Editing a nanobody against a Clostridium manihotivorum peptidoglycan-binding protein

The target is a peptidoglycan-binding protein from Clostridium manihotivorum, or possibly one domain of it, with this sequence: MTPQFVDWSTSASTIIARGGVIQKGDQGLSVRQVQIALNNYGHYGLSTDGIFGTATENAVRQFQFADPNIVQVDGIVGSESWNVLQNYL

The site combines helical target residues (N58, R61, Q62 and Q64 to A66) with loop residues (H43, Y44, D67, P68, I70, V71 and V73).

The binder is a 113-residue nanobody, numbered sequentially rather than by an antibody scheme, and it starts as: QVQLQESGGGLVQAGGSLRLSCAASGNPVSLFDVGWYRQAPGKEREFVAAILRDGLLLYADSVKGRFTISRDNAKNTVYLQMNSLKPEDTAVYYCASKSHGYWGQGTQVTVSS

Modelled complex:
Amino acid sequence: MTPQFVDWSTSASTIIARGGVIQKGDQGLSVRQVQIALNNYGHYGLSTDGIFGTATENAVRQFQFADPNIVQVDGIVGSESWNVLQNYL
Amino acid sequence: QVQLQESGGGLVQAGGSLRLSCAASGNPVSLFDVGWYRQAPGKEREFVAAILRDGLLLYADSVKGRFTISRDNAKNTVYLQMNSLKPEDTAVYYCASKSHGYWGQGTQVTVSS
């Protein structure tokens, strides 16, 4: 594994604006922002450690199922999910 | 396309158990992400539990450890087993699919203290 999975300087909004996604295996600022937003959205009790592991993936799927404006339940934070979650930072 | 119909609600004492059923028709239920929502009087609708088509199970924190969702493909039915029921579990429970948004009449669950 290379250090490009670790990025503590690039925000979730910037990653999404560049057409990227935030998903299991990622580490850094964007993941921490996702974790904070998820906890505020649905009280999932995530550690906001910036490590996108299984717990974070499961919380993303719970959020994606629960929110009526989200179609895809895949555990991956793309623009659809971030458009909702960014309001919960 | 799948049609969903919920049943199994009723009145139960606190600490008791109840099993809700969500019977699917039209297509195999295993082709869809299916779950339960609930709505108590004066409250917003909230997510309870879901079983995804790949078999992943999702639970709201408020029900984790007490409720179990399962799928019986032979009966084309999703079940919600509700144990250790509390008065705050009182609500109308709705079965829903993400793709179909079915929010029919629901089934009333009332937990007496």

All structures and outcomes here are computed by a prediction model, not measured, and real binding may differ.

Problem: Mutant L31S/L58H changes binder leucines in CDR1 and CDR2, whose contacts are unknown because the starting design cannot be placed reliably. What is the expected effect on binding?

Solution: Binding is expected to improve greatly, and both edits are kept. Binder H58 hydrogen-bonds to target Y44 and rests against Y44 and Q62, while S31 makes no lasting contact. Histidine seems the likelier contributor, though neither edit is tested alone.

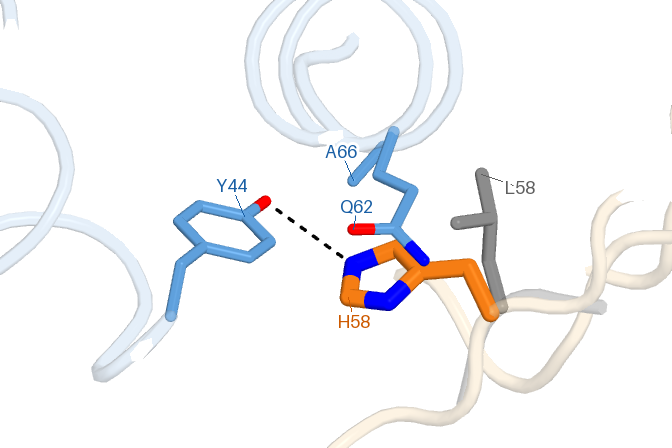
L58H near target Y44, Q62 and A66, with the old binder laid onto the new pose, the old side chain gray, the new one orange and target residues blue. Dashes in these pictures mark polar contacts in a single prediction; only those that persist from model to model count as bonds in the text.

Problem: Binder G35 in CDR1 grazes target F65, and D54 in CDR2 forms a salt bridge with target R61. Does binding rise after G35K/D54N?

Solution: No, predicted binding falls sharply, and the binder's placement becomes uncertain. Lysine may crowd F65 and asparagine lacks the bridging charge, but their effects cannot be separated.

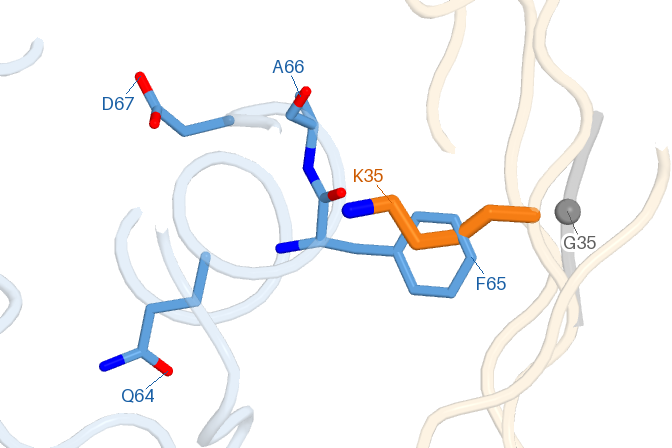
G35K laid onto the earlier design's pose, beside target Q64, F65, A66 and D67.

Problem: Binder A50 in CDR2 sits against target F65. In which direction does A50V move binding?

Solution: Steeply downward, in the prediction. No dependable binding arrangement emerges, suggesting that the space beside F65 is too tight for a branched side chain.

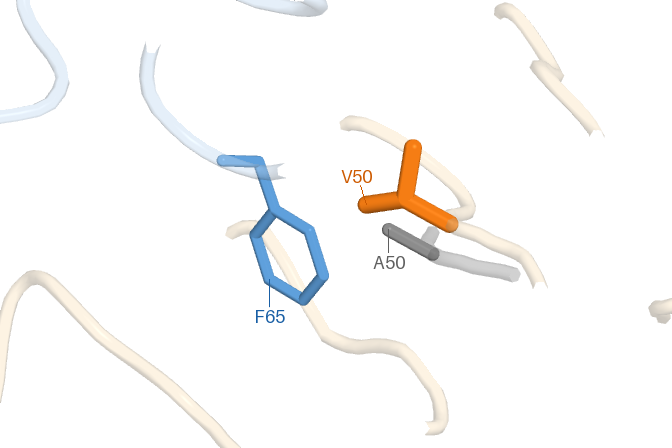
A50V beside target F65.

Problem: Binder L52 in CDR2 lies against target R61 and F65. Gain, loss or no change from L52F?

Solution: A predicted gain, and the edit is carried forward. F52 keeps both contacts and also reaches target Q62 and V73, probably because its broad ring covers more of the helix surface.

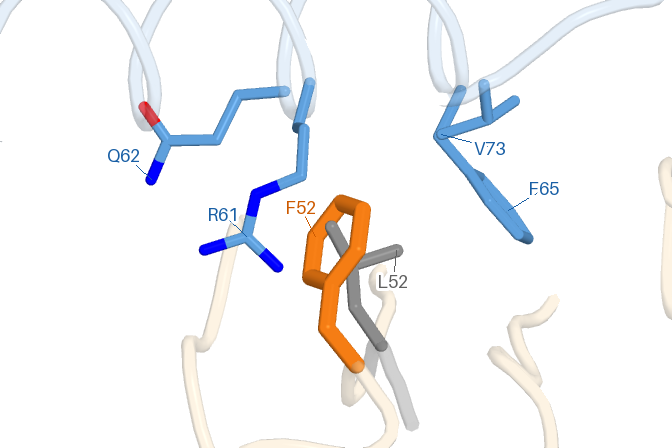
L52F among target R61, Q62, F65 and V73.

Problem: Binder A96 in CDR3 only brushes target F65. Does A96L weaken or strengthen binding?

Solution: It strengthens modelled binding and joins the best design so far. L96 nestles against F65, while binder framework residue Y37 gains a hydrogen bond to the target's A66 backbone and contact with P68. The longer nonpolar side chain plausibly fills a gap.

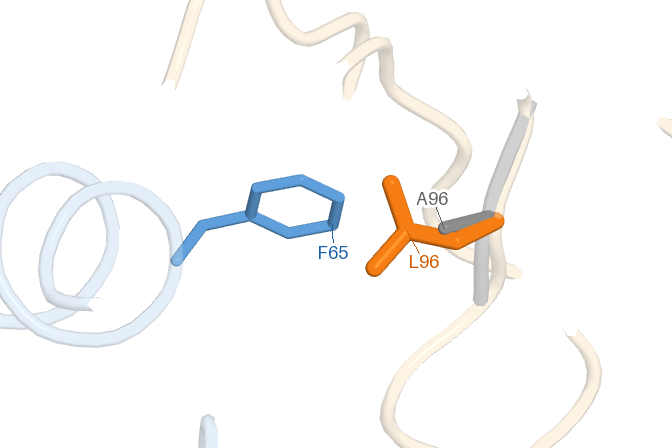
A96L beside target F65.

Problem: A50W puts tryptophan in place of the binder alanine touching target F65. Does this mutant outperform the best design so far?

Solution: No, it is predicted to underperform badly. The model cannot settle on a complex, which fits the lack of room suggested by valine.

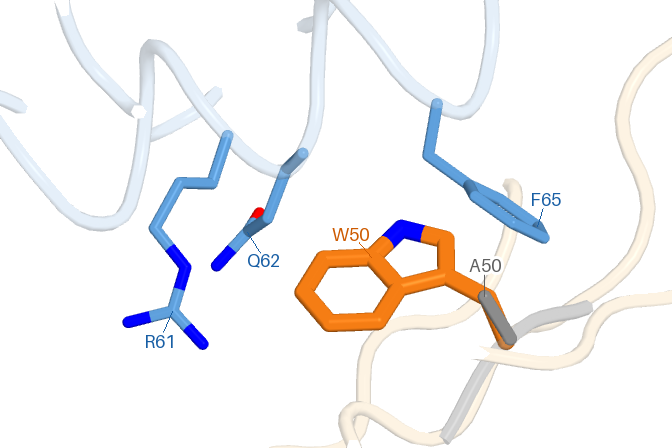
A50W near target R61, Q62 and F65.

Problem: A50G removes the binder methyl group that meets target F65. What effect is expected?

Solution: Binding is expected to diminish greatly. G50 hardly reaches F65, binder L96 loses its F65 contact, and Y37 loses its bond to target A66, although H58 gains one to the target's Q62 backbone. Alanine seems just large enough to support F65 without crowding it.

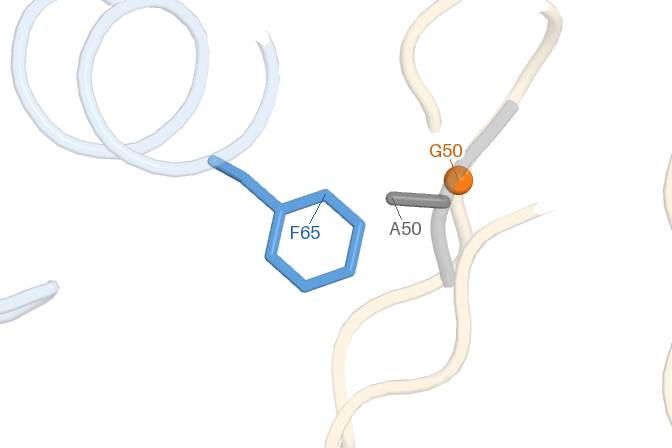
A50G beside target F65.

Problem: In the best design so far, binder F52 contacts target R61, Q62 and F65. Does binding rise after F52M?

Solution: No, computed binding drops a long way. M52 still meets R61 and F65 but misses Q62, as leucine does. A flexible chain apparently cannot stand in for the flat ring.

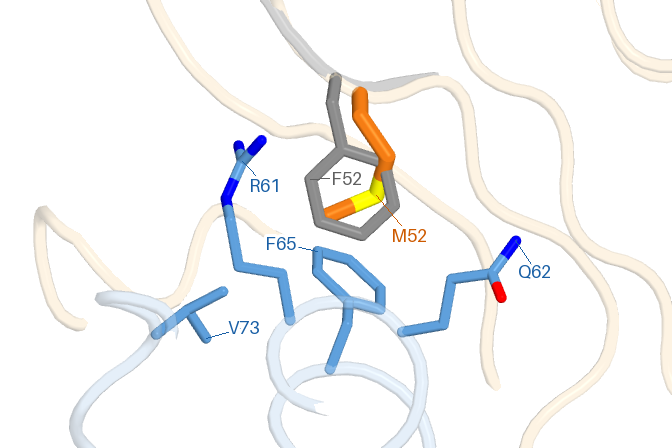
F52M among target R61, Q62, F65 and V73.

Problem: Binder L56 in CDR2 leans on target N58 and Q62. Which way does binding shift with L56D?

Solution: Downward, as predicted binding deteriorates. D56 forms a salt bridge with target R61 and a hydrogen bond to Q62, but these may not repay the lost nonpolar contact and the cost of stripping water from a charge.

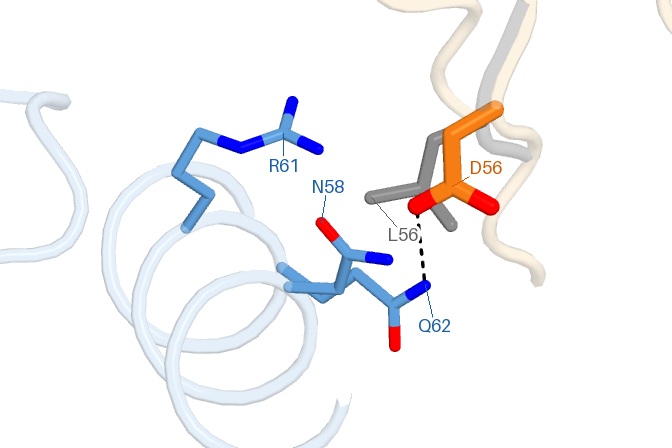
L56D near target N58, R61 and Q62.

Problem: Binder H58 hydrogen-bonds to target Y44 and touches Y44 and Q62. Is H58R a gain, a loss or neither?

Solution: A large predicted loss. R58 still touches both but bonds to the target's G42 backbone instead. Hydrogen bonds from the binder's L57 backbone to target Q62 and from binder D61 to target H43 also vanish, so the longer side chain may displace its neighbours.

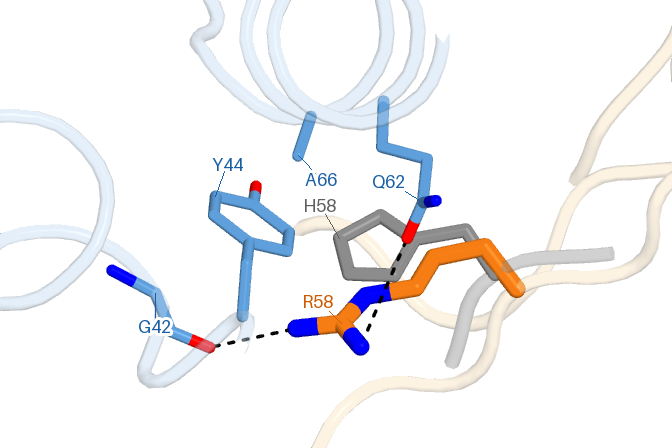
H58R near target G42, Y44, Q62 and A66.

Problem: Binder A50 and F52 both touch target F65, and F52 also meets R61 and Q62. Does A50S/F52L weaken or strengthen binding?

Solution: It greatly weakens predicted binding. S50 stays against F65, but L52 retains only R61 and Q62, and binder H58 and D61 lose their hydrogen bonds to target Y44 and H43. Giving up the ring probably hurts, while serine's share is unknown.

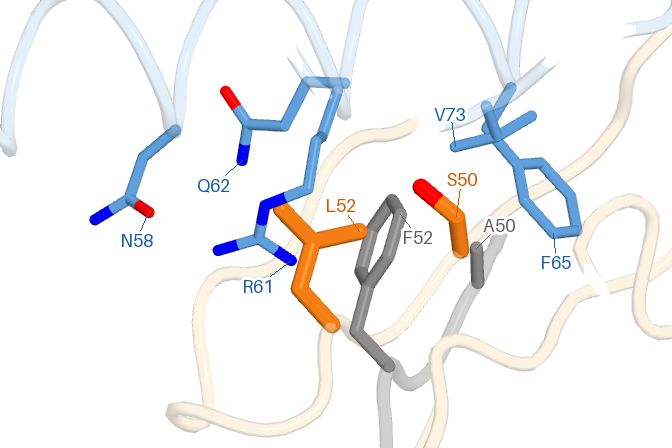
A50S/F52L among target N58, R61, Q62, F65 and V73.

Problem: L56F enlarges the binder leucine resting on target N58 and Q62. Does it beat the best design so far?

Solution: No, it falls far short in the prediction. F56 touches only Q62, and binder L57, H58 and D61 lose their hydrogen bonds to the target. The ring may be too bulky to let this stretch sit closely.

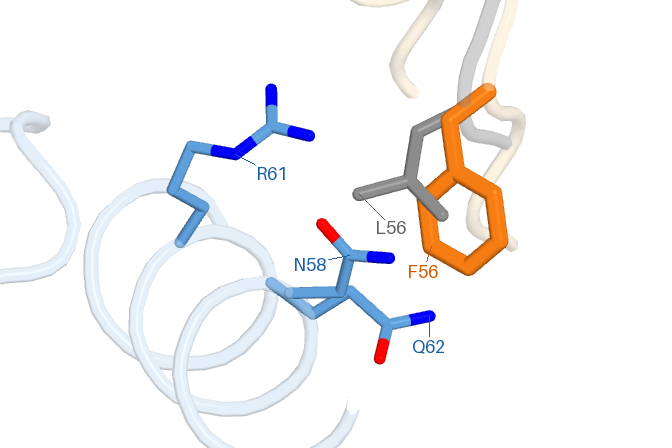
L56F near target N58, R61 and Q62.

Problem: Binder F52 spans target R61, Q62 and F65, and binder L96 also meets F65. What should F52A/L96R do to binding?

Solution: Much weaker binding is expected, with no reliable placement. Removing a ring and bringing a charge beside F65 could each spoil its nonpolar surroundings.

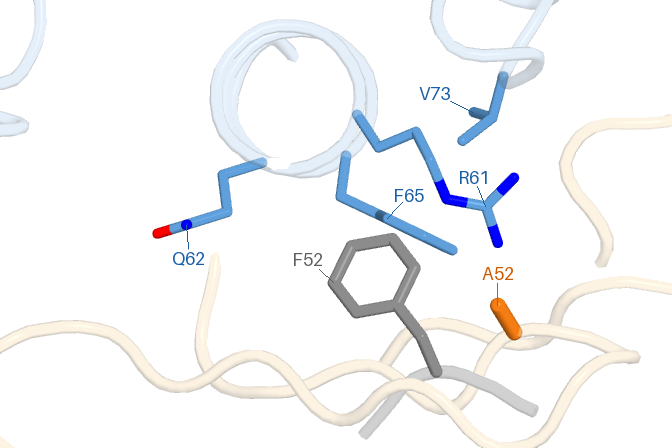
F52A among target R61, Q62, F65 and V73.

Problem: Binder G35 lightly touches target F65, and the backbone of L57 in CDR2 hydrogen-bonds to target Q62. Does binding increase with G35F/L57F?

Solution: No, modelled binding falls steeply and the complex is poorly defined. Both mutants that enlarge position 35 behave this way, hinting at crowding, but each carries another edit.

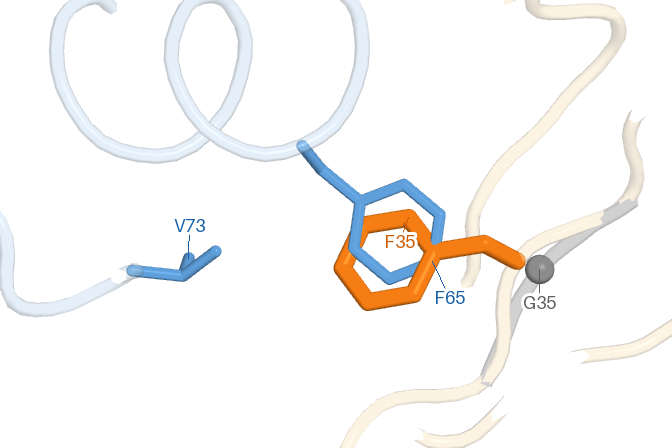
G35F laid onto the earlier design's pose, near target F65 and V73.

Problem: Binder V34 in CDR1 skims target F65, while L56 lies against target N58 and Q62. In which direction does V34I/L56E take binding?

Solution: Far downward, by prediction. I34 remains marginal, E56 scarcely reaches N58 and Q62, and binder L57 loses its backbone bond to Q62. Trading leucine for a charge is a plausible cause, though V34I may contribute.

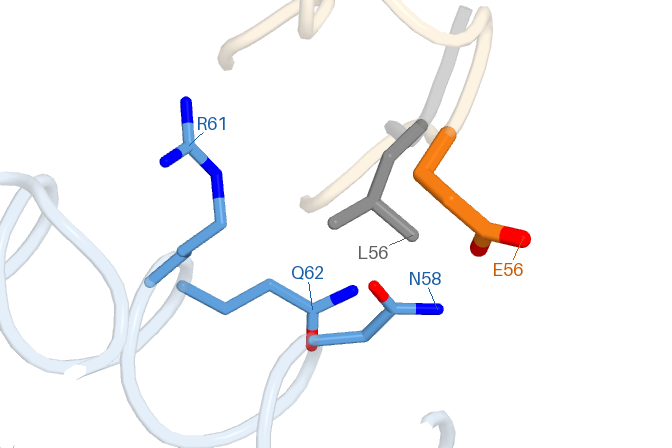
L56E near target N58, R61 and Q62.

Problem: Binder D54 pairs its negative charge with target R61. Gain, loss or no change from D54E?

Solution: A predicted loss. E54 keeps the salt bridge, so the contacts do not explain the result. The longer side chain may be harder to hold in place.

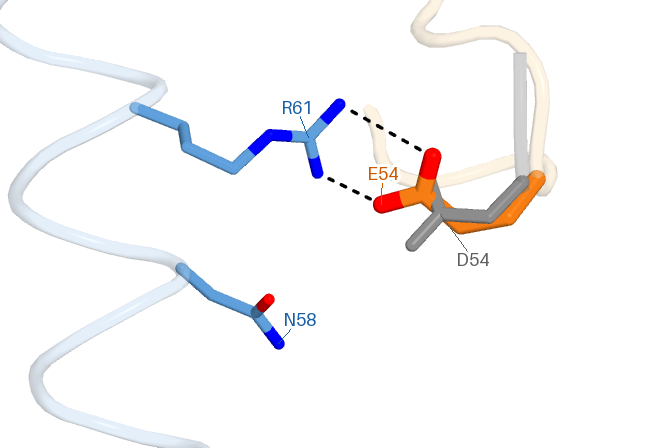
D54E near target N58 and R61.

Problem: Binder L57 bonds to target Q62 through its backbone. Does L57G weaken or strengthen binding?

Solution: It weakens computed binding. The bond survives, leaving no explanation in the contacts, but glycine may make CDR2 too flexible.

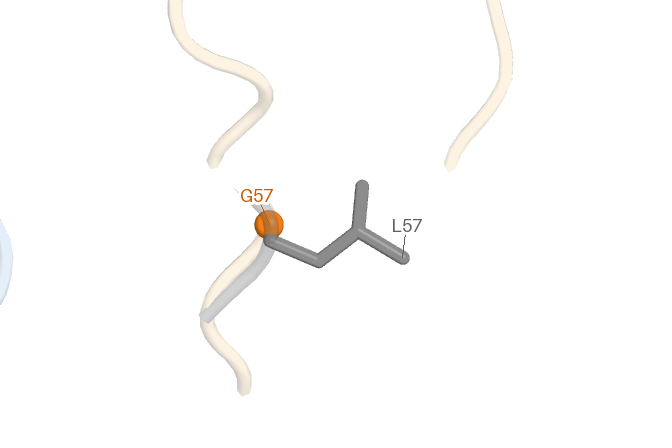
L57G, with no target residue close enough to be drawn.

Problem: Binder K98 in CDR3 hydrogen-bonds to the target backbone at Q64, F65, D67 and I70, and lies along F65 and V73. Does K98G outperform the best design so far?

Solution: No, it is predicted to do far worse, and no convincing complex forms. Lysine's positive tip probably anchors the binder among the carbonyl oxygens at the end of the target helix, which glycine cannot do.

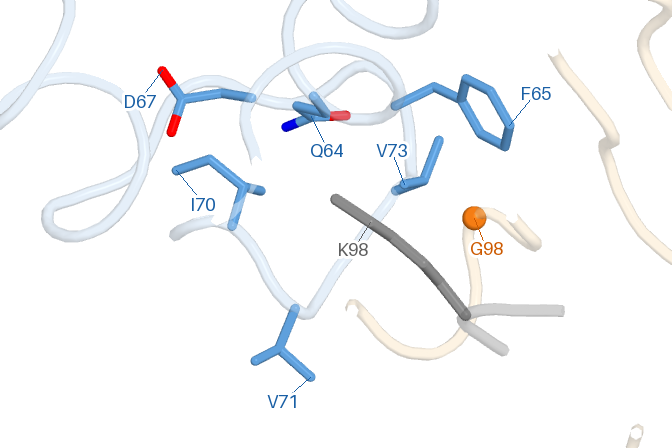
K98G among target Q64, F65, D67, I70, V71 and V73.

Problem: H58Q replaces the binder histidine that bonds to target Y44 and rests on Y44 and Q62. What is the expected effect?

Solution: Binding is expected to diminish sharply. Q58 touches Q62 and bonds to its backbone, but loses Y44 altogether. Taken with arginine, this suggests that histidine's compact ring is particularly well placed to bond with Y44.

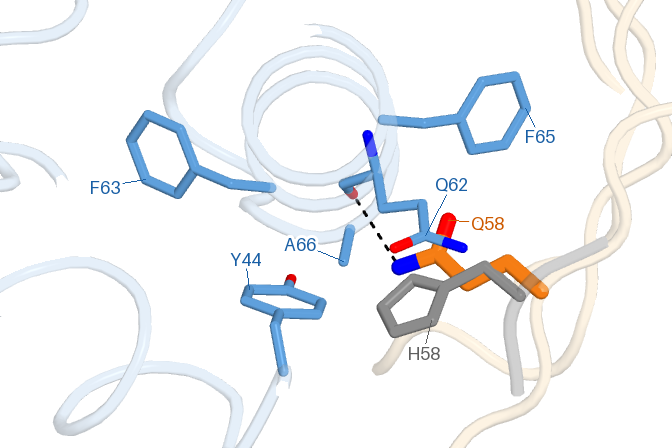
H58Q near target Y44, Q62, F63, F65 and A66.

The best design overall carries L31S/L52F/L58H/A96L, has a confidently modelled interface, and is predicted to bind far better than the start: QVQLQESGGGLVQAGGSLRLSCAASGNPVSSFDVGWYRQAPGKEREFVAAIFRDGLLHYADSVKGRFTISRDNAKNTVYLQMNSLKPEDTAVYYCLSKSHGYWGQGTQVTVSS

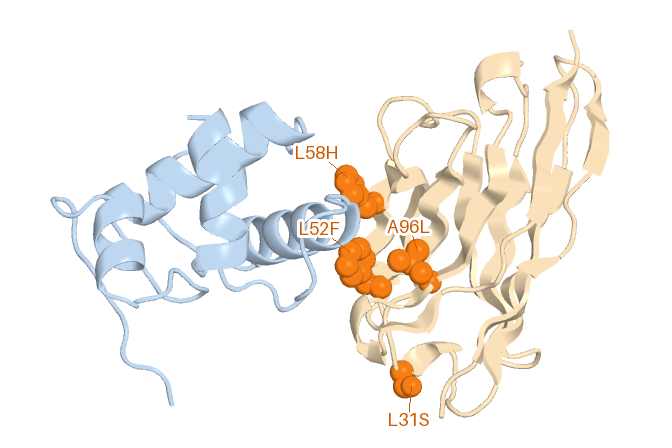
The final complex, with the target pale blue, the binder pale orange and the side chains changed from the start as orange spheres.

The predictions favor a binder that closely surrounds target F65, here using D33, Y37, F47, A50, F52, L96 and K98. Size matters at the positions tested: alanine suits 50, an aromatic ring suits 52, and leucine does better than alanine at 96. Glycine is the cautious choice at 35, although it is never changed alone.

Around that core, they favor polar groups with the appropriate reach: lysine at binder position 98 for the target backbone, aspartate at 54 for target R61, and histidine at 58 for target Y44. Leucines are preferred at binder positions 56 and 57. The framework also contributes hydrogen bonds worth preserving, from Y37 to the target backbone and from D61 to target H43.

They disfavor enlarging or shrinking binder A50, removing the ring at 52 or 58, putting an acidic or aromatic side chain at 56, and cutting 57 or 98 back to glycine. In these models, a new salt bridge or hydrogen bond is no assurance of better binding when it comes at the expense of an existing fit.